Q: What does this target put in front of a binder?

A: A lysine at the end of a helix, a long positive side chain that can meet either an acidic group or a flat, greasy surface. It belongs to the target, an HTH cro/C1-type domain-containing protein, and the binder is a nanobody. No structure or effect below is measured at the bench: a structure prediction model supplies the poses, and its score for the interface decides whether each mutation helps or hurts.

The target sequence: MKVINHIKEIREAKGIPQYAMADAVGVSRQTMTAIEKGKYNPSLELSLKIAEYFELPFEEIFYLEGKKK

The starting nanobody: QVQLVETGGGLVQAGGSLRLSCVASGGTSRIIIMGWFRQAPGKERDFVAGIEIRSGKTYYQDSVKGRFTISRDNAKNTVYLQMNSLKPEDTAVYYCKALVRSEYDRPELYYVWGRGTLVTVSS

Predicted structure:
């Protein structure tokens, strides 16, 4: 079971450049790219910072693949 | 099945104004963010402005700040783009875009695009 994120979709819908988001949440641009592509999951701390940054509920940004309510 | 229809494009002289409308239908309660993108000839689609449907928070590309205003009328499921002080470099096809939640049993998000409306700003 894999964590899926919608970081890229949400960021683009808000018109935020990837570098600006990387700076705001405290990661390198390379790390932000890898997270958006699903190459690895952000830490819990980073995931919470991302949800705070987007001002969206955590479950609208991250969910487990293949499991829905 | 969210659908988006843009209107209001046309030809206008530099310094002029135009107002674009984007009417949403079908599952509109699932729309999180609506906005405008534009594509000039030979270029990629570029973000112009966006608005969060519930909060009303707005976002603008730097090059349009102070000239363009995005707004919403939730009762009509419509988002507007007021474009003032138009420049020839604003010439593009303007697309409405929505970020939409999937149906209840699927937490996925997806994009919906309109067909676009042409804006031509003559010098």
């Amino acid at each position: 079971m894999k964590v899926i994120n919608h970081i890229k979709e949400i960021r683009e819908a808000k018109g935020i450049p990837q570098y600006a988001m990387a700076d705001a949440v405290g990661v390198s641009r390379q790390t932000m790219t890898a997270i958006e592509k699903g190459k690895y999951n952000p830490s819990l701390e980073l995931s919470l910072k991302i949800a705070e940054y987007f001002e969206l509920p955590f479950e609208e940004i991250f969910y487990l693949e293949g499991k829905k309510k | 099945q969210v659908q988006l229809v843009e209107t209001g494009g046309g030809l206008v002289q530099a310094g002029g104004s135009l107002r674009l409308s984007c009417v949403a239908s079908g599952g509109t309660s699932r729309i999180i963010i609506m906005g405008w993108f534009r594509q000039a000839p030979g270029k990629e689609r570029d973000f112009v402005a966006g608005i969060e449907i519930r909060s009303g928070k707005t976002y603008y590309q730097d090059s349009v700040k102070g000239r363009f205003t995005i707004s919403r009328d939730n009762a009509k499921n419509t988002v507007y783009l007021q474009m003032n002080s138009l420049k020839p470099e604003d010439t593009a096809v303007y697309y409405c875009k929505a970020l939409v939640r999937s149906e209840y049993d699927r937490p996925e998000l997806y994009y919906v695009w309109g067909r676009g409306t042409l804006v031509t700003v003559s010098s």

Residues are counted sequentially along each chain, not by an antibody scheme. The lysine is Lys14 of the target. In the starting model, binder residues Ile33, Phe47 and Tyr59 lie against it and Glu52 forms a salt bridge with it. The CDR3 loop covers the rest of the site: Leu99 and Tyr111 sit on the helix around Glu9, Arg101 pairs with Glu60, and Leu109 lies against His6 and Ile10.

Q: Arg106 sits in the binder's CDR3, with only slight contact to the target's Lys68. What does the mutation Arg106Tyr do?

A: It is predicted to be harmless, scoring level with the parent sequence, which stays as it is. The new tyrosine rests on Lys67 and Lys68, while Leu99 loses its contact with Glu9. The gain and the loss may simply offset each other.

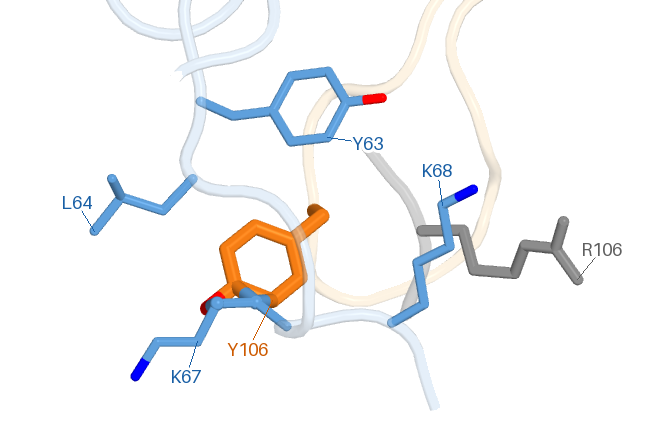
Close-up of Arg106Tyr with target residues Tyr63, Leu64, Lys67 and Lys68; the old side chain is gray, the new one orange and the target's residues blue. Dashes in these pictures mark polar contacts in a single prediction; the description keeps to bonds found in a majority of the models.

Q: What if the same residue loses its side chain altogether, as Arg106Gly?

A: This mutant also scores about the same as the parent sequence, and it is not carried forward. Glycine has no steady contact with the target. As the arginine had little to begin with, there is probably little to lose.

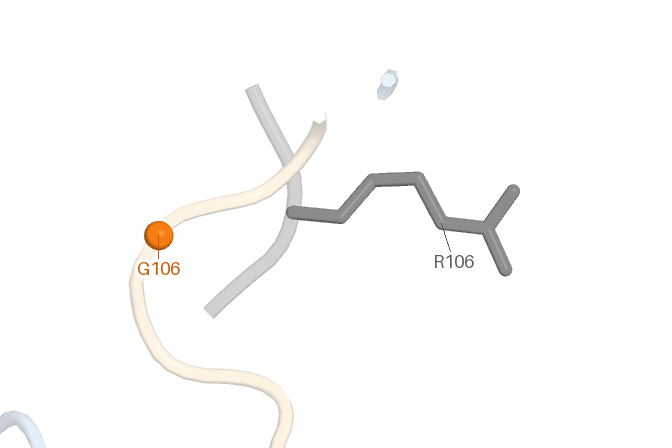
Close-up of Arg106Gly, with the old binder laid onto the new pose; no target residue is close enough to be drawn.

Q: Four mutations now come together: Glu52Gln in CDR2, and Arg106Gly, Leu109Tyr and Tyr111Phe in CDR3. How does the combination fare?

A: It is predicted to be helpful and becomes the parent sequence. Gln52 trades the salt bridge with Lys14 for hydrogen bonds to Lys14 and the backbone of Glu55, and also touches Leu56. Tyr109 keeps contact with His6, gives up Ile10, and gains Tyr63 along with hydrogen bonds to Tyr63 and the backbone of Glu60. Phe111 loses the hydrogen bonds that Tyr111 made to Glu12 and the backbone of Glu9, but lies against Glu9 and Ala13. Arg106Gly is neutral alone in the starting design; the other three are not separated, so the credit stays shared.

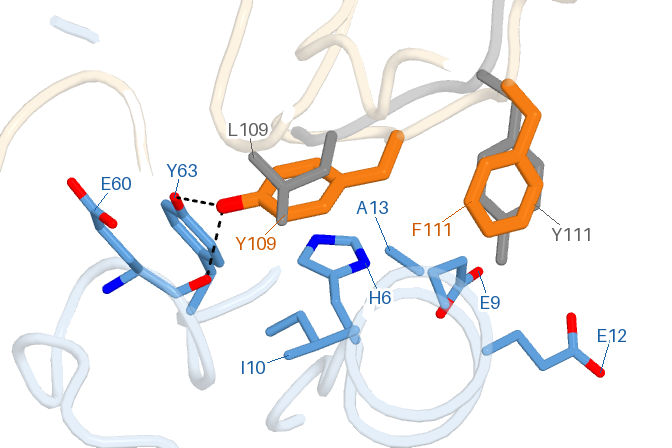
Close-up of Leu109Tyr and Tyr111Phe with target residues His6, Glu9, Ile10, Glu12, Ala13, Glu60 and Tyr63.

Q: Another CDR3 set follows: Leu99Tyr, Arg101Phe, Tyr109Lys and Phe111Leu. What happens to the interface?

A: The mutant scores below the parent sequence, which is kept. The binder shifts on the target. Tyr99 gains contact with His6 and hydrogen bonds to His6 and the backbone of Glu60, and Phe101 rests on Glu60 and Tyr63. Against that, Lys109 has no steady contact where Tyr109 had several, and Leu111 keeps Glu9 but loses Ala13. Losing the tyrosine's contacts may contribute, but the four changes can't be told apart.

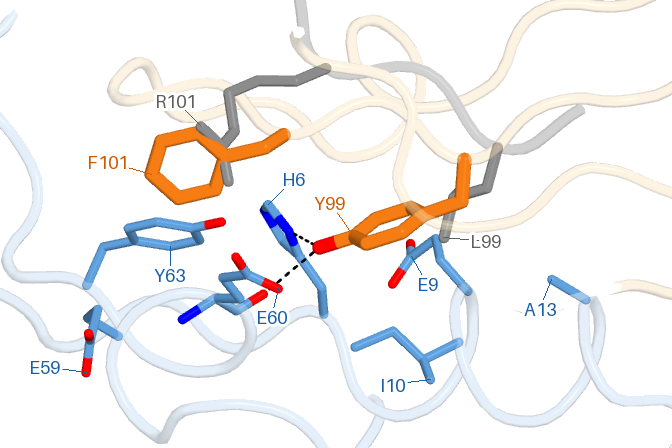
Close-up of Leu99Tyr and Arg101Phe with target residues His6, Glu9, Ile10, Ala13, Glu59, Glu60 and Tyr63.

Q: Pro107 in CDR3 lies against the target's Tyr63, and its backbone hydrogen-bonds to His6. What does Pro107Gly do?

A: No real change is predicted, and the parent sequence stands. Gly107 keeps only a faint contact with His6, and the salt bridge between the binder's Arg54 and Glu60 disappears too. The contacts don't explain why these losses cost so little.

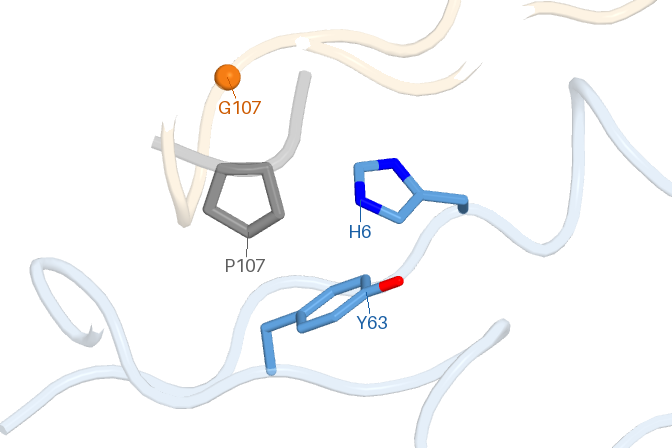
Close-up of Pro107Gly with target residues His6 and Tyr63.

Q: Next door in CDR3, Glu108 has only marginal contact with His6. What follows from Glu108Ile?

A: The mutation is predicted to be harmful, so it is dropped. Isoleucine makes the same marginal contact with His6 as the glutamate did, so the contacts offer no explanation. Position 108 seems to matter in some way they don't show.

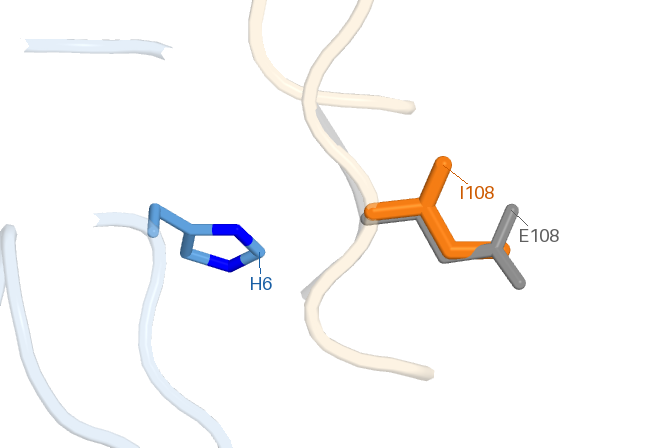
Close-up of Glu108Ile with target residue His6.

Q: In CDR2, Lys57 rests on the target's Glu55 and forms a salt bridge with it. Can histidine stand in, as Lys57His?

A: This mutant scores below the parent sequence and is set aside. His57 still touches Glu55, but the salt bridge is gone. Histidine is mostly uncharged at neutral pH, so the weaker attraction to an acidic residue is a likely reason.

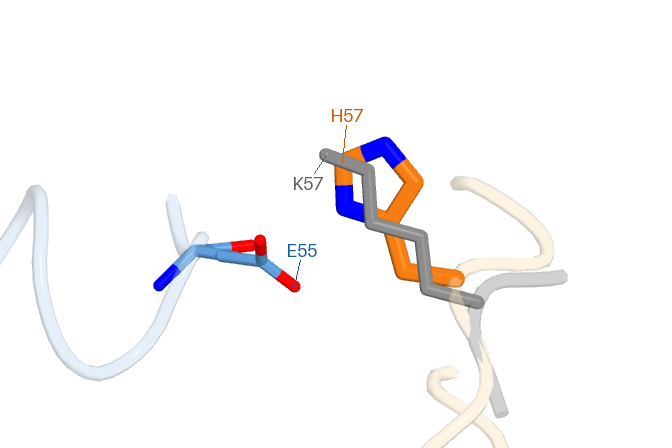
Close-up of Lys57His with target residue Glu55.

Q: Tyr59, also in CDR2, lies along Lys14 and hydrogen-bonds to it. What does Tyr59Asp change?

A: It scores above the parent sequence and takes its place. Asp59 stays in contact with Lys14 and replaces the hydrogen bond with a salt bridge. There is a price: the binder's Lys57 loses its salt bridge with Glu55 and ends up near Lys14, like charge beside like. A negative group facing the target's lysine probably outweighs that.

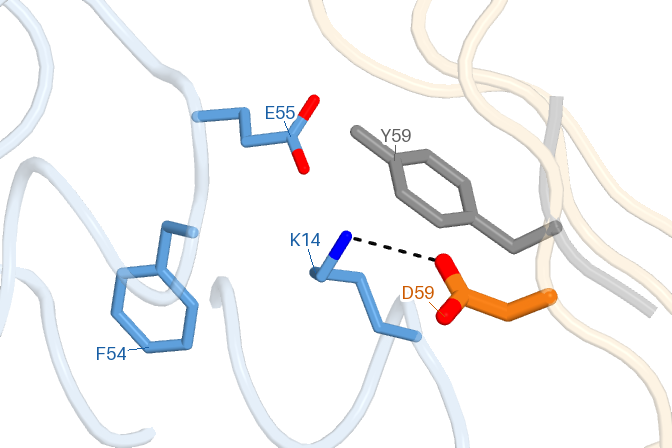
Close-up of Tyr59Asp with target residues Lys14, Phe54 and Glu55.

Q: Tyr109 in CDR3 touches His6 and Tyr63 and hydrogen-bonds to Tyr63 and the backbone of Glu60. What is left after Tyr109Leu?

A: Less than before, and the mutation is predicted to be harmful; the parent sequence stays. Leu109 keeps contact with His6 but loses Tyr63 and both hydrogen bonds. Leucine has no polar group to make them, which plausibly accounts for the drop.

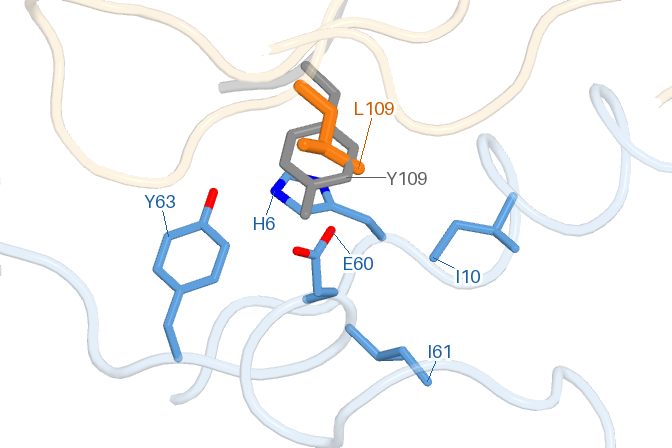
Close-up of Tyr109Leu with target residues His6, Ile10, Glu60, Ile61 and Tyr63.

Q: Ile32 in CDR1 has only light contact with Leu56 and Glu60. How much does Ile32Ala matter?

A: A great deal: the mutant scores far below the parent sequence and is rejected. The model no longer places the binder with any confidence, so there are no new contacts to compare. The light contacts of Ile32 don't account for so large an effect.

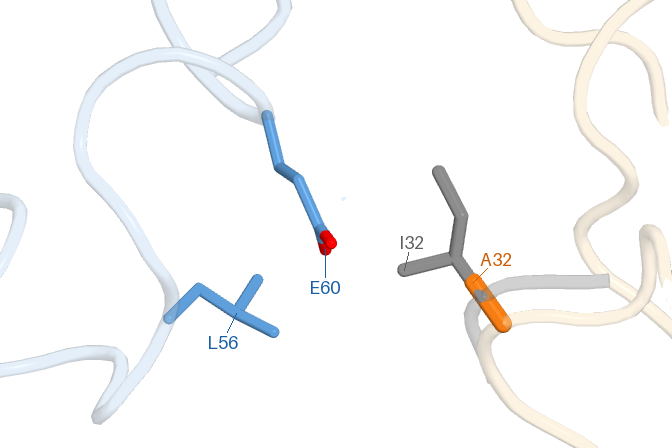
Close-up of Ile32Ala with target residues Leu56 and Glu60.

Q: Pro107 now touches Ile4 as well as Tyr63, and its backbone still hydrogen-bonds to His6. What does Pro107Ala do?

A: It is predicted to be helpful, and alanine enters the parent sequence. Ala107 keeps Tyr63 but gives up Ile4, and the backbone hydrogen bond to His6 now comes from neighbouring Gly106. Alanine retains a small nonpolar side chain that glycine lacks, which may be why it does better here than glycine did in an earlier parent.

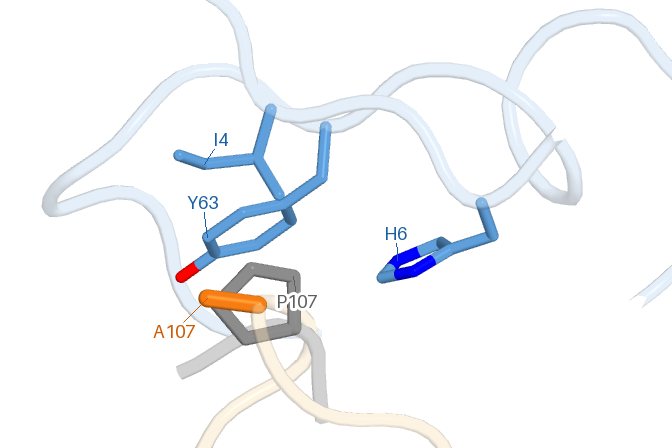
Close-up of Pro107Ala with target residues Ile4, His6 and Tyr63.

Q: In this parent Tyr109 touches His6 and hydrogen-bonds to the backbone of Glu60. Does Tyr109His preserve its role?

A: On paper yes, yet the mutant scores far below the parent sequence and goes no further. His109 keeps both interactions; what vanishes is Gly106's backbone hydrogen bond to His6. That loss may contribute, but the contacts leave most of the drop unexplained.

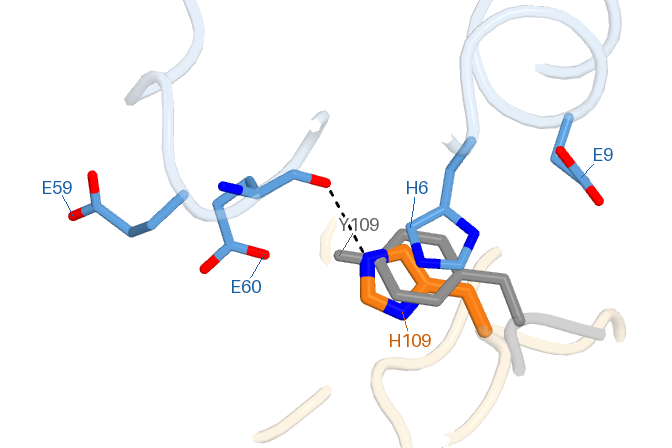
Close-up of Tyr109His with target residues His6, Glu9, Glu59 and Glu60.

Q: Arg101 in CDR3 forms a salt bridge with the target's Glu60. What does Arg101Tyr do?

A: It is strongly harmful by prediction, and arginine stays. Tyr101 has only a glancing contact with Lys68. The hydrogen bond from Gly106 to His6 and Ala107's contact with Tyr63 also go, though Gln52 gains a hydrogen bond to the backbone of Phe54. Tyrosine carries no positive charge to pair with Glu60, a likely part of the cost.

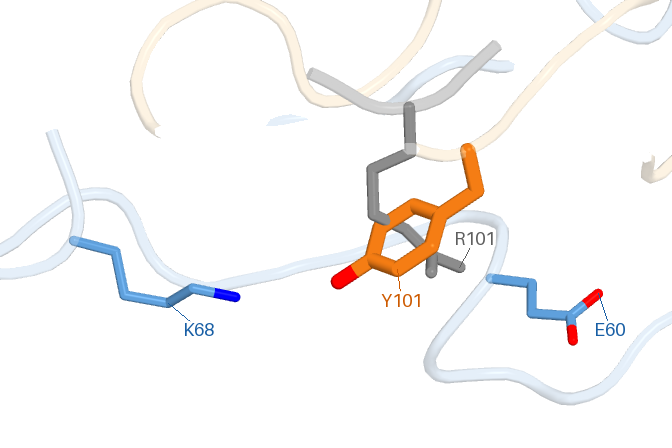
Close-up of Arg101Tyr with target residues Glu60 and Lys68.

Q: Phe111 in CDR3 lies against Glu9 and Ala13. What if it becomes polar, as Phe111Asn?

A: The score hardly moves, so this mutation is predicted to be harmless, and the parent sequence is unchanged. Asn111 has no steady contact with the target. The phenylalanine's contacts apparently add little that the rest of the interface can't supply.

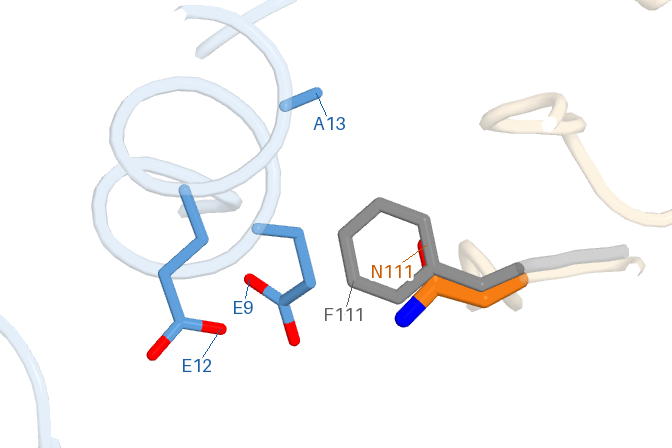
Close-up of Phe111Asn with target residues Glu9, Glu12 and Ala13.

Q: Four CDR3 mutations arrive at once: Asp105Arg, Ala107Ser, Glu108Asp and Tyr109Gly. What becomes of the loop?

A: The mutant scores far below the parent sequence, which is retained. The model finds no pose it trusts, so the contacts of Ala107 with Tyr63, and of Tyr109 with His6 and the Glu60 backbone, have no reliable replacement. Removing the whole tyrosine side chain is a plausible contributor, but no single change can be blamed.

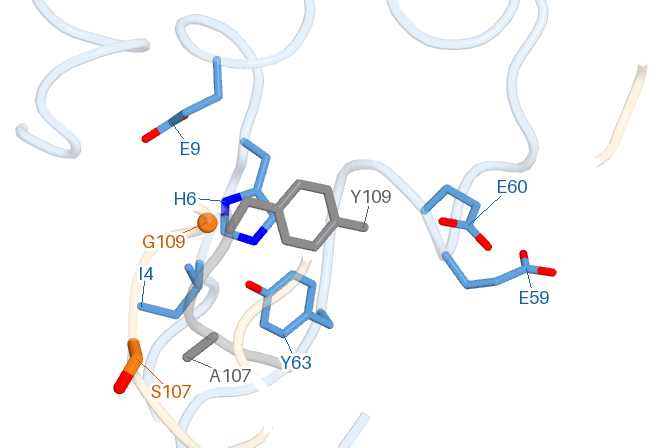
Close-up of Tyr109Gly and Ala107Ser with target residues Ile4, His6, Glu9, Glu59, Glu60 and Tyr63.

Q: Tyr104 in CDR3 has no steady contact with the target. What does Tyr104Asp do?

A: Nothing noticeable: it scores level with the parent sequence and is not adopted. Asp104 makes no steady contact either, which fits a side chain that takes no direct part in the interface.

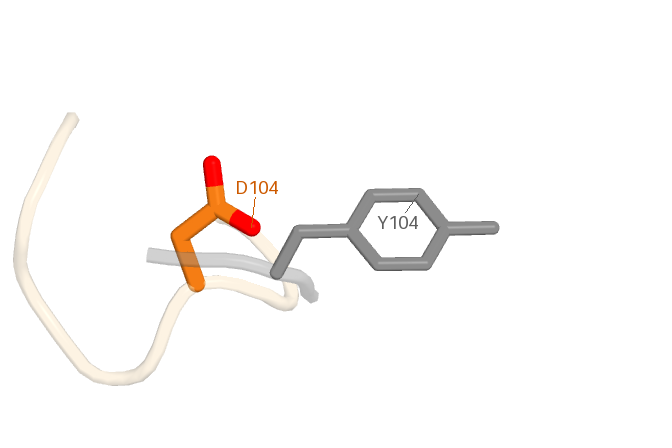
Close-up of Tyr104Asp; no target residue is close enough to be drawn.

Q: Which sequence is the overall best?

A: It is the parent that carries Glu52Gln, Tyr59Asp, Arg106Gly, Pro107Ala, Leu109Tyr and Tyr111Phe. It is predicted to be far better than the starting nanobody, with a confidently modelled interface.

The best design: QVQLVETGGGLVQAGGSLRLSCVASGGTSRIIIMGWFRQAPGKERDFVAGIQIRSGKTDYQDSVKGRFTISRDNAKNTVYLQMNSLKPEDTAVYYCKALVRSEYDGAEYYFVWGRGTLVTVSS

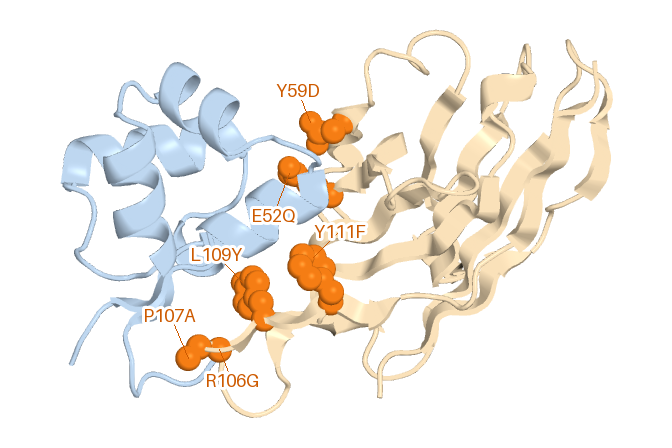
The whole final complex, with the target pale blue, the binder pale orange and the side chains that differ from the start as orange spheres.

Q: What, then, does this target want from a binder?

A: The predictions favor matching its charges first. Lys14 favors an acidic side chain at position 59, where aspartate beats tyrosine. Glu60 favors arginine at 101: tyrosine is far worse there, and phenylalanine appears only in a losing combination. Lysine beats histidine at 57, though that comparison predates Asp59, which costs Lys57 its salt bridge with Glu55.

Beside His6 and the Glu60 backbone, position 109 favors tyrosine. Leucine and histidine both lose ground, and lysine and glycine occur only in losing combinations. At 107, near Tyr63, small and nonpolar looks best: alanine helps, glycine is neutral in an earlier parent, and serine is untested alone.

Ile32 and Glu108 are best left alone, since Ile32Ala and Glu108Ile are harmful for reasons the contacts don't reveal. Positions 104, 106 and 111 tolerate the single changes tried, so they offer room for other needs. Gln52 belongs to a helpful combination, but its own share is unknown. Above all, the predictions advise against giving up the charge at 101 or the tyrosine at 109.